# Exploring an antibody interface with a LysM domain protein

The target is a LysM domain-containing protein from Eubacteriales, possibly just one domain of it: MNFQEYRCRNYVIGNGDTLYSISREYNVPLPLILRLNPFVDIYNLQVGDEICIPVIEGASQDQVSEYVVAEGDSVQTVLDKYAIDMEDLIRNNSLSAMMLLPGIKLNIPNNND

The starting binder is an antibody Fv: VH: QVQLVQSGAEVKKPGSSVKVSCKASGGTFGNQTLSWVRQAPGQGLEWMGWIILKYGITNYAQKFQGRVIITADESSNTAYMELNSLKSEDTAVYYCAKETPVRDTDESGSITIVLDIWGQGTMVTVSS VL: DIVLTQTPLSLPVSLGDQASISCRSSQSLTDSYGVSLLHWYLQKPGQSPKLLIYKASNRDSGVPDRFSGSGSGTDFTLKISRVEAEDLGVYFCSQGLVLQPITFGAGTKLELK

Co-folded model of the target and the binder:
């Protein structure tokens, strides 16, 4: 069993990006992004800046797809729709996303059985 | 080239605290991360924690959680490591060291951390 | 935490000898692209540690080519083809996985017979 390690995914900062939004989107702790990108200033992020997003390599979770919560969704309806379990969903989403307010984006792990 | 200059040697009694400074000269820390590593006499190296100086964000080794406080003063380019409730086994040389992320720019994307610039060390002696 | 076990702990040599130092990790340090995240430091008498080799086999700037590193997975080796007086000191292996506490081997003291 190997410990998890992060691998750089090169990312070009676009309009509307913040390190906070990127941290949430990729489920990567913001302090780790900051530590691995010592030449980037969170207070002066520029469109076109290139950063390392440390993503987990070789973990059981390969990719996530995005699902926009619809009115009437529950945790169970999402689990059933994507054939995943609660741990898969919780591991990939913040607690606030798990409130399932309509319009919130959920990360749905790609379960390639 | 940035150099790390640490405060001088200290002699402390058990139960007291020590605060070691580490100042960058020949440049600034910027957004760099600084680690603290200690070495007991005749022993190996033991990582204590790191700080991202500009943001004050810290991470401590489990062994030192609750006893170590790492801080920084960006205006003076100085980091500090405070170790509380000192015991005789805390007698060691304390180093600050600059982290440098090393990444492959090719398809691999591998990333690792090295400690590429070290301070001269600060001897802390804890004696009863 | 990842444990690094160095052998031998003391390595007496004559100047001009070849020297070989082993480092074994409690788990693989090699990623899916074959990159090993293991580093070597040298601490000369009375000095701070200095980076010698990074990612198992890459010499840091100014390191003589008589130093070479090799290995993968859990087993790594540092070799010195012809020991010189300036090579004496304690050699530490270290792992630099970004999510793990930094850990070091106990060190190998290279000393004159």
């Amino acid at each position: 069993m190997n410990f998890q390690e992060y691998r750089c995914r090169n990312y070009v900062i676009g309009n509307g990006d913040t390190l906070y939004s990127i941290s949430r989107e990729y489920n990567v702790p913001l302090p780790l992004i900051l530590r691995l990108n010592p030449f980037v200033d969170i207070y002066n992020l520029q469109v076109g800046d290139e950063i390392c997003i440390p993503v987990i390599e070789g973990a059981s979770q390969d990719q996530v797809s995005e699902y926009v919560v619809a009115e009437g969704d529950s945790v169970q309806t999402v689990l059933d729709k994507y054939a995943i379990d609660m741990e898969d969903l919780i591991r990939n989403n913040s607690l606030s996303a798990m409130m399932l307010l309509p319009g919130i984006k959920l990360n749905i792990p790609n379960n390639n059985d | 080239q940035v150099q790390l200059v640490q405060s001088g040697a200290e002699v402390k009694k058990p139960g007291s605290s020590v605060k070691v400074s580490c100042k960058a000269s020949g440049g600034t820390f910027g957004n760099q991360t600084l680690s603290w590593v200690r070495q007991a006499p005749g022993q190996g190296l033991e990582w204590m924690g790191w700080i991202i100086l500009k943001y004050g964000i810290t991470n401590y080794a489990q062994k030192f959680q609750g006893r170590v406080i790492i801080t920084a003063d960006e205006s003076s380019n100085t980091a500090y490591m405070e170790l509380n409730s000192l015991k005789s086994e805390d007698t060691a040389v304390y180093y600050c060291a600059k982290e440098t992320p090393v990444r492959d720019t090719d398809e691999s994307g591998s990333i690792t951390i090295v400690l590429d610039i070290w301070g001269q060390g600060t001897m802390v002696t804890v004696s009863s | 935490d990842i444990v690094l076990t160095q052998t031998p702990l003391s390595l007496p040599v004559s100047l001009g000898d070849q020297a070989s130092i082993s480092c074994r990790s409690s788990q693989s340090l090699t990623d899916s692209y074959g990159v090993s995240l293991l580093h070597w430091y040298l601490q000369k008498p009375g000095q701070s540690p200095k980076l010698l080799i990074y990612k198992a086999s890459n010499r840091d700037s100014g390191v003589p080519d008589r130093f070479s590193g090799s290995g993968s997975g859990t087993d790594f080796t540092l070799k010195i083809s012809r020991v010189e007086a300036e090579d004496l000191g304690v050699y530490f292996c270290s792992q630099g996985l970004v999510l793990q506490p930094i850990t070091f081997g106990a060190g190998t003291k290279l000393e004159l017979k």

Numbering runs sequentially along each chain, without an antibody numbering scheme. The target's site spans a helix (including P31, L34, R35 and L36), the following loop (P38 to Y43), strands carrying Y6 to N10 and C52, and loop residues such as F3, E5 and E57.

Every structure here is modeled, and every binding outcome is predicted from those models rather than measured. Each variant is compared with the baseline, the best design so far.

## 1. Heavy-chain N31->Y and S110->E, light-chain S32->Y

This variant ranks lower than the starting design. In CDR-H1, N31 hydrogen-bonds to the backbone of target P38 and V40, whereas tyrosine bonds to target D41. Heavy-chain E110 gains a salt bridge to target R7, and light-chain Y32 meets target E57. However, the pose shifts and heavy-chain K54 loses its salt bridge to target D41, so the new contacts may not repay what they displace.

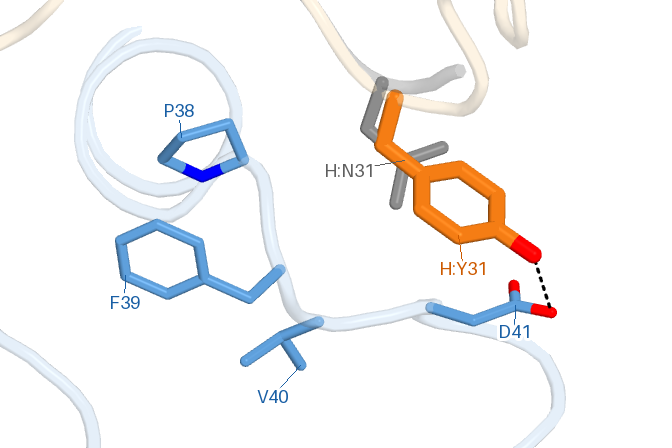
Heavy-chain N31->Y near target P38, V40 and D41, with the old side chain gray, the new one orange and target residues blue. Here and below, any dashes link polar atoms that lie close in one sampled model; the text follows the consensus of the predictions, so the two can differ.

## 2. Heavy-chain Y55->W, light-chain Y33->W

The result is a predicted loss. In CDR-H2, tryptophan still lies against target L34, I42 and Y43, but the tyrosine's hydrogen bond to the I42 backbone disappears. In CDR-L1, Y33 rests against target R7, which its replacement only grazes. Either change could be responsible.

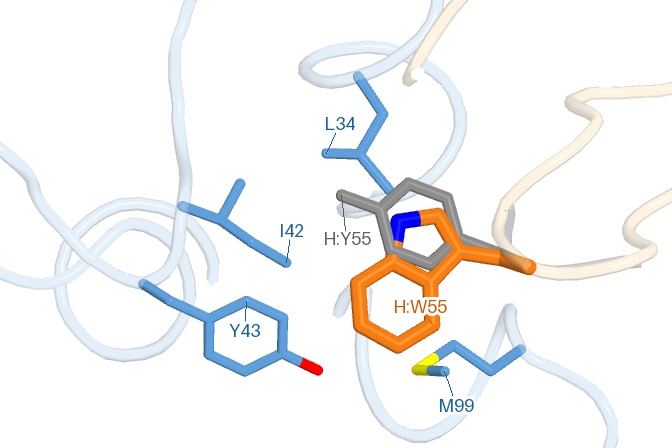
Heavy-chain Y55->W beside target L34, I42 and Y43, with the old binder overlaid on the new pose.

## 3. Heavy-chain S108->E and I111->Y, light-chain Y33->E

By the model, this variant is less likely to bind. In CDR-H3, Y111 keeps isoleucine's contacts with target C8 and L36 and adds hydrogen bonds to the target backbone at Y6 and L36. Light-chain E33 forms a salt bridge with target R7, while heavy-chain position 108 loses its backbone hydrogen bond to that arginine. The interface looks richer overall, so contacts alone do not explain the result.

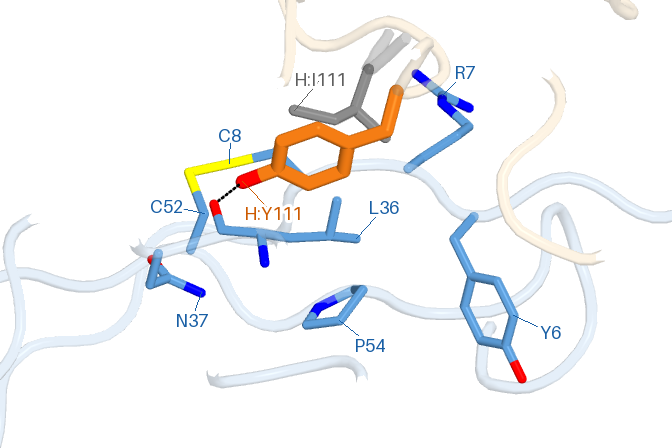
Heavy-chain I111->Y among target Y6, R7, C8, L36 and C52.

## 4. Heavy-chain I52->L and S110->D, light-chain D31->G

This combination ranks below the baseline. Heavy-chain I52 sits against target L34 and R35; leucine, which branches farther from the backbone, trades R35 for P31. Light-chain G31 gives up contact with target E5, and heavy-chain D110, like the serine, finds no lasting partner. A poorer fit on the helix may outweigh new CDR-H3 hydrogen bonds to target C8 and N10.

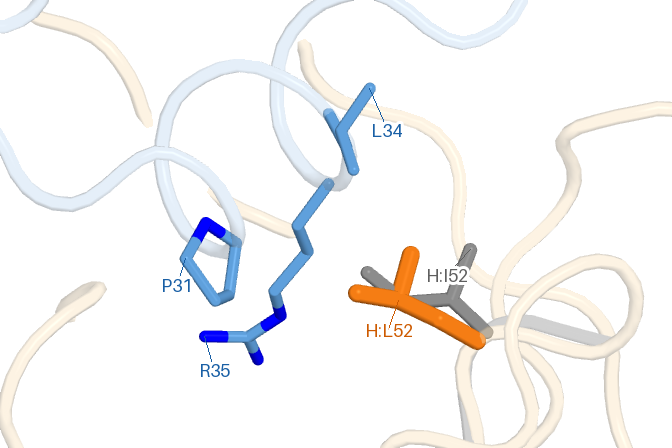
Heavy-chain I52->L beside target P31, L34 and R35.

## 5. Heavy-chain I52->W and Y55->L, light-chain D31->Q

The model predicts a loss. Bulky heavy-chain W52 reaches target I42 but leaves R35. Heavy-chain L55, lacking tyrosine's ring and hydroxyl, loses target L34 and the hydrogen bond to the I42 backbone. Light-chain Q31 stays against target E5 without aspartate's repelling charge, but any relief seems too small to compensate.

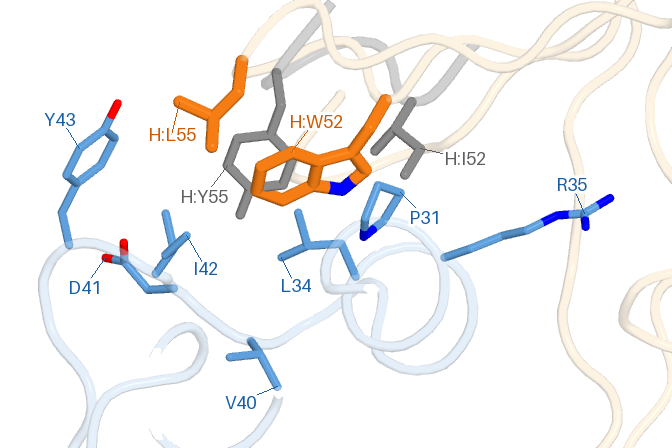
Heavy-chain I52->W and Y55->L near target L34, R35, I42 and Y43.

## 6. Heavy-chain R103->F and S108->P

The ranking is essentially unchanged, and the baseline stays. In CDR-H3, F103 covers target C8 and C52 as arginine does, and adds L36. Heavy-chain P108 preserves the backbone hydrogen bond to target R7 and also leans against that residue. This suggests that position 103 can serve through nonpolar contact, without a positive charge.

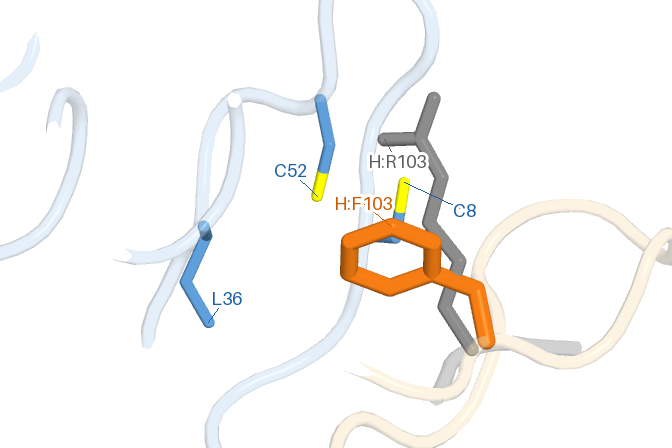
Heavy-chain R103->F near target C8, L36 and C52, with the old binder overlaid on the new pose.

## 7. Heavy-chain I52->Q, S108->E and G109->S

Together these changes bring a predicted loss. Polar Q52 only brushes target L34 and R35, where isoleucine makes steady contact. Heavy-chain positions 108 and 109 lose their backbone hydrogen bonds to target R7 and C8, and light-chain V98 lets go of target R35 and L36. CDR-H3 finds new bonds to target E5 and Y6, apparently an inadequate exchange.

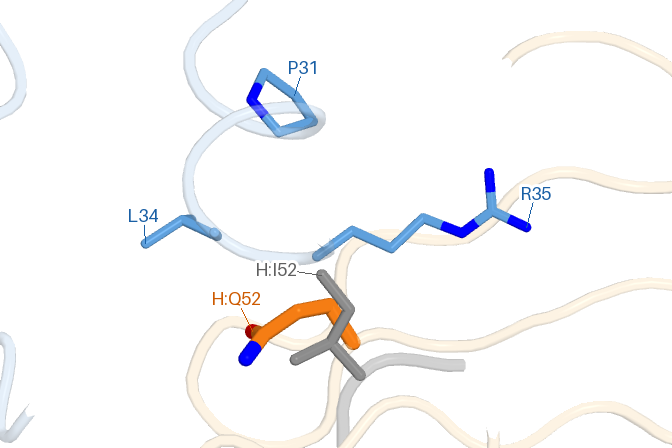
Heavy-chain I52->Q beside target P31, L34 and R35.

## 8. Heavy-chain I52->V and I111->L

This variant ranks far lower. In the baseline, heavy-chain I52 touches target L34 and R35, and heavy-chain I111 touches target C8 and L36. The model cannot place the variant reliably, so there are no new contacts to interpret. Both replacements remain hydrophobic, hinting that exact shape matters at one or both positions.

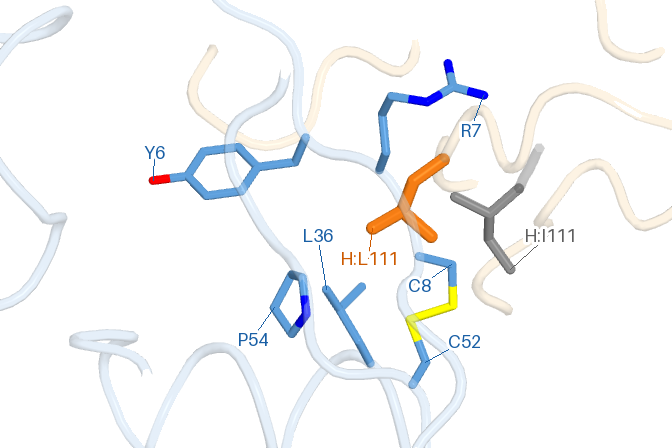
Heavy-chain I111->L with target Y6, R7, C8 and L36.

## 9. Heavy-chain Q32->Y and I57->Y, light-chain D31->N

This set gives a predicted gain, and all three changes enter the baseline. In CDR-H2, Y57 extends isoleucine's contact with target P31 to L34, plausibly covering more of the helix's nonpolar face. Light-chain N31 removes a negative charge near target E5 and settles against F3. Heavy-chain position 32 remains marginal.

Light-chain L97 and V98 now engage target E5, although V98 loses its bond to target R35 and light-chain Y33 leaves target R7. Broader packing and reduced repulsion may both help, but their effects cannot be separated.

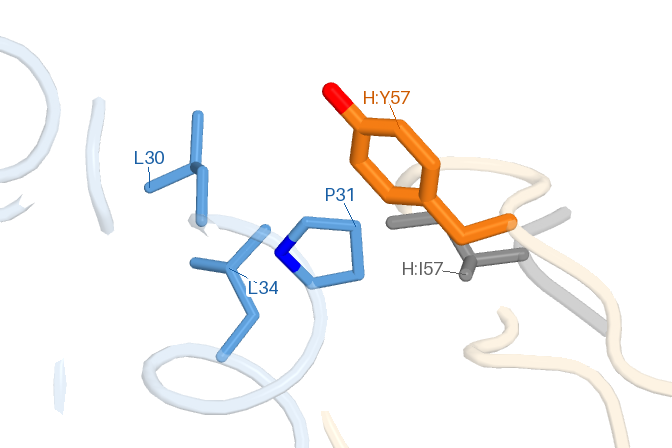
Heavy-chain I57->Y beside target L30, P31 and L34.

## 10. Heavy-chain N31->V and I111->Y

Against the new baseline, this pair ranks lower. Valine's side chain cannot reproduce asparagine's hydrogen bonds to the backbone of target P38 and V40, and it makes no lasting contact. Heavy-chain Y111 retains target Y6, C8 and L36 but drops R7. Light-chain hydrogen bonds to target E5 and E57 also vanish, so the cost may be spread across the interface.

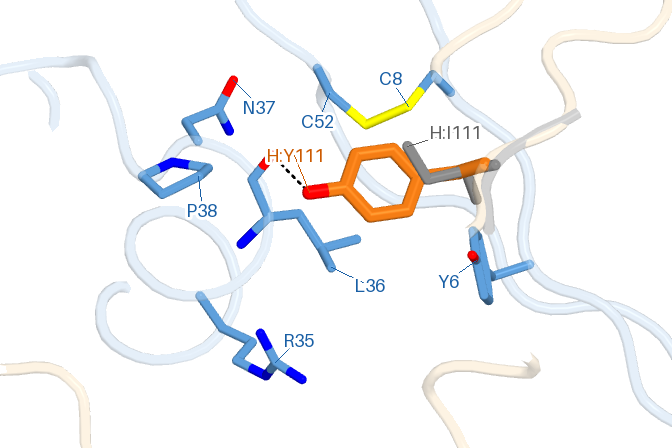
Heavy-chain I111->Y near target Y6, C8 and L36, with the old binder overlaid on the new pose.

## 11. Heavy-chain G109->Y, light-chain T30->Y

Binding becomes less likely, by the model. Heavy-chain Y109 keeps glycine's backbone hydrogen bond with target C8 and adds contact with R7. Light-chain position 30 goes from skimming target F3 to having no stable partner. Indirect losses may matter more: heavy-chain R103 leaves target C52, and light-chain N31 and L97 leave target F3 and E5, respectively.

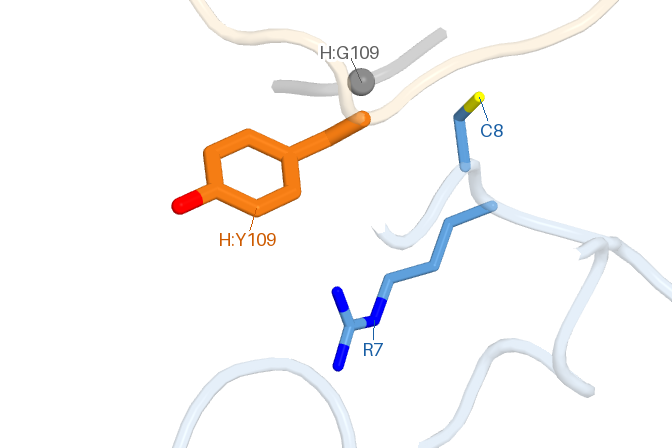
Heavy-chain G109->Y beside target R7 and C8.

## 12. Heavy-chain G109->N, light-chain L99->S

This variant ranks higher, and both changes carry forward. Heavy-chain N109 preserves the backbone pairing with target C8 and now nestles against it too. In CDR-L3, S99 gives up leucine's packing against target Q4 and E5, but keeps Y6 and the backbone bond to E5 while adding a hydrogen bond to that glutamate. Light-chain Y33 also regains target R7. A small hydroxyl group plausibly suits the acidic neighbor, though either change could drive the gain.

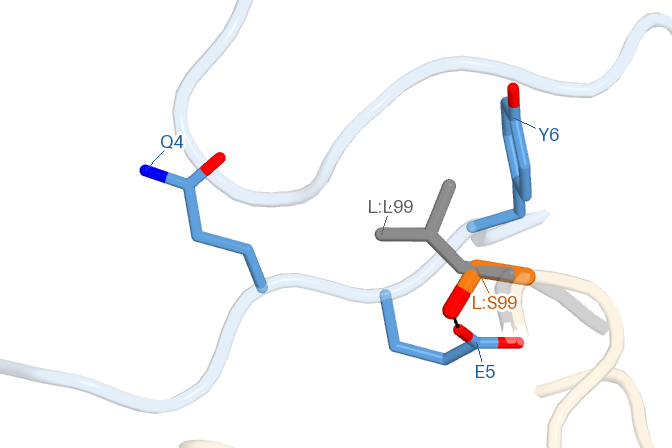
Light-chain L99->S beside target Q4, E5 and Y6.

## 13. Heavy-chain W50->Y and Y55->W, light-chain I102->L

The prediction is about level, so none of these changes is kept. Heavy-chain Y50 lies against target R35 as tryptophan does, and light-chain position 102 stays out of steady contact. Heavy-chain W55 keeps target L34 and gains L30, but gives up Y43 and I42, including the hydrogen bond. That bond therefore seems dispensable here, a caution against blaming it alone for variant 2.

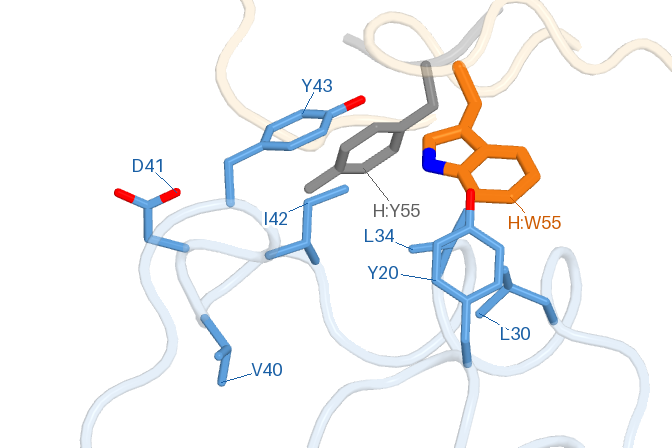
Heavy-chain Y55->W among target L30, L34, I42 and Y43.

## 14. Heavy-chain I111->E, light-chain I102->V

The outcome is a predicted loss. Heavy-chain E111 retains target C8 and L36 but loses Y6 and R7, and heavy-chain R103 loses a hydrogen bond to target N10. Light-chain position 102 still has no lasting target contact. Placing a charge against a nonpolar patch is a likely cost.

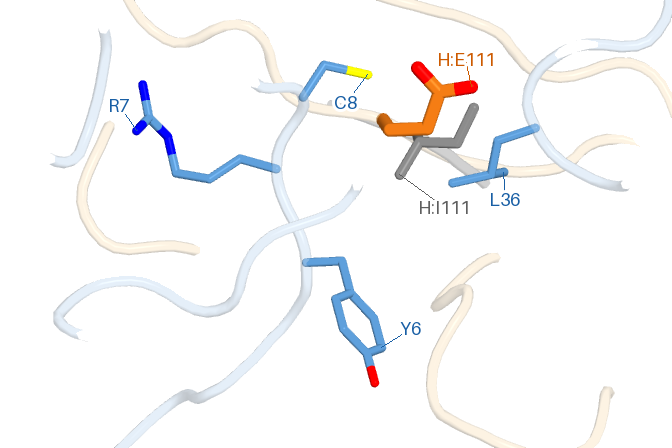
Heavy-chain I111->E among target Y6, R7, C8 and L36.

## The best design

Variant 12 is the overall best: VH: QVQLVQSGAEVKKPGSSVKVSCKASGGTFGNYTLSWVRQAPGQGLEWMGWIILKYGYTNYAQKFQGRVIITADESSNTAYMELNSLKSEDTAVYYCAKETPVRDTDESNSITIVLDIWGQGTMVTVSS VL: DIVLTQTPLSLPVSLGDQASISCRSSQSLTNSYGVSLLHWYLQKPGQSPKLLIYKASNRDSGVPDRFSGSGSGTDFTLKISRVEAEDLGVYFCSQGLVSQPITFGAGTKLELK

It carries heavy-chain Q32->Y, I57->Y and G109->N, plus light-chain D31->N and L99->S. It ranks far higher than the start, with moderate confidence in its predicted interface.

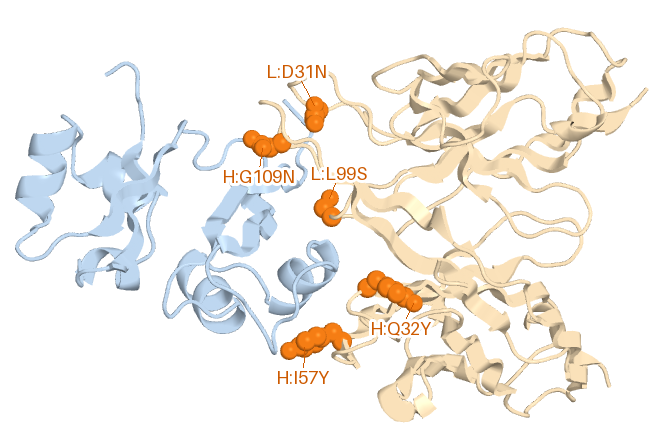
The final complex, with the target pale blue, the binder pale orange and side chains that differ from the start as orange spheres.

## What this target wants

On the target helix, the predictions favor shaped hydrophobic surfaces: heavy-chain I52 and Y57 over P31 and L34. Target R35 takes an aromatic at heavy-chain position 50 and a salt bridge from heavy-chain E99, which is never varied. Along the following target loop, the favored design uses heavy-chain N31 and Y55 for hydrogen bonds to the backbone, and heavy-chain K54 to pair with target D41.

At the target strand, the predictions favor backbone bonds from heavy-chain positions 108 and 109, with heavy-chain I111 against target C8 and L36. Near target F3 and E5, they favor small, neutral polar residues, namely light-chain N31 and S99.

The changes to avoid appear to be replacements of heavy-chain N31, I52 or I111, even conservative ones at the isoleucines. Every variant altering them ranks lower, though always alongside other changes. Extra bulk or a new salt bridge does not by itself promise a predicted gain.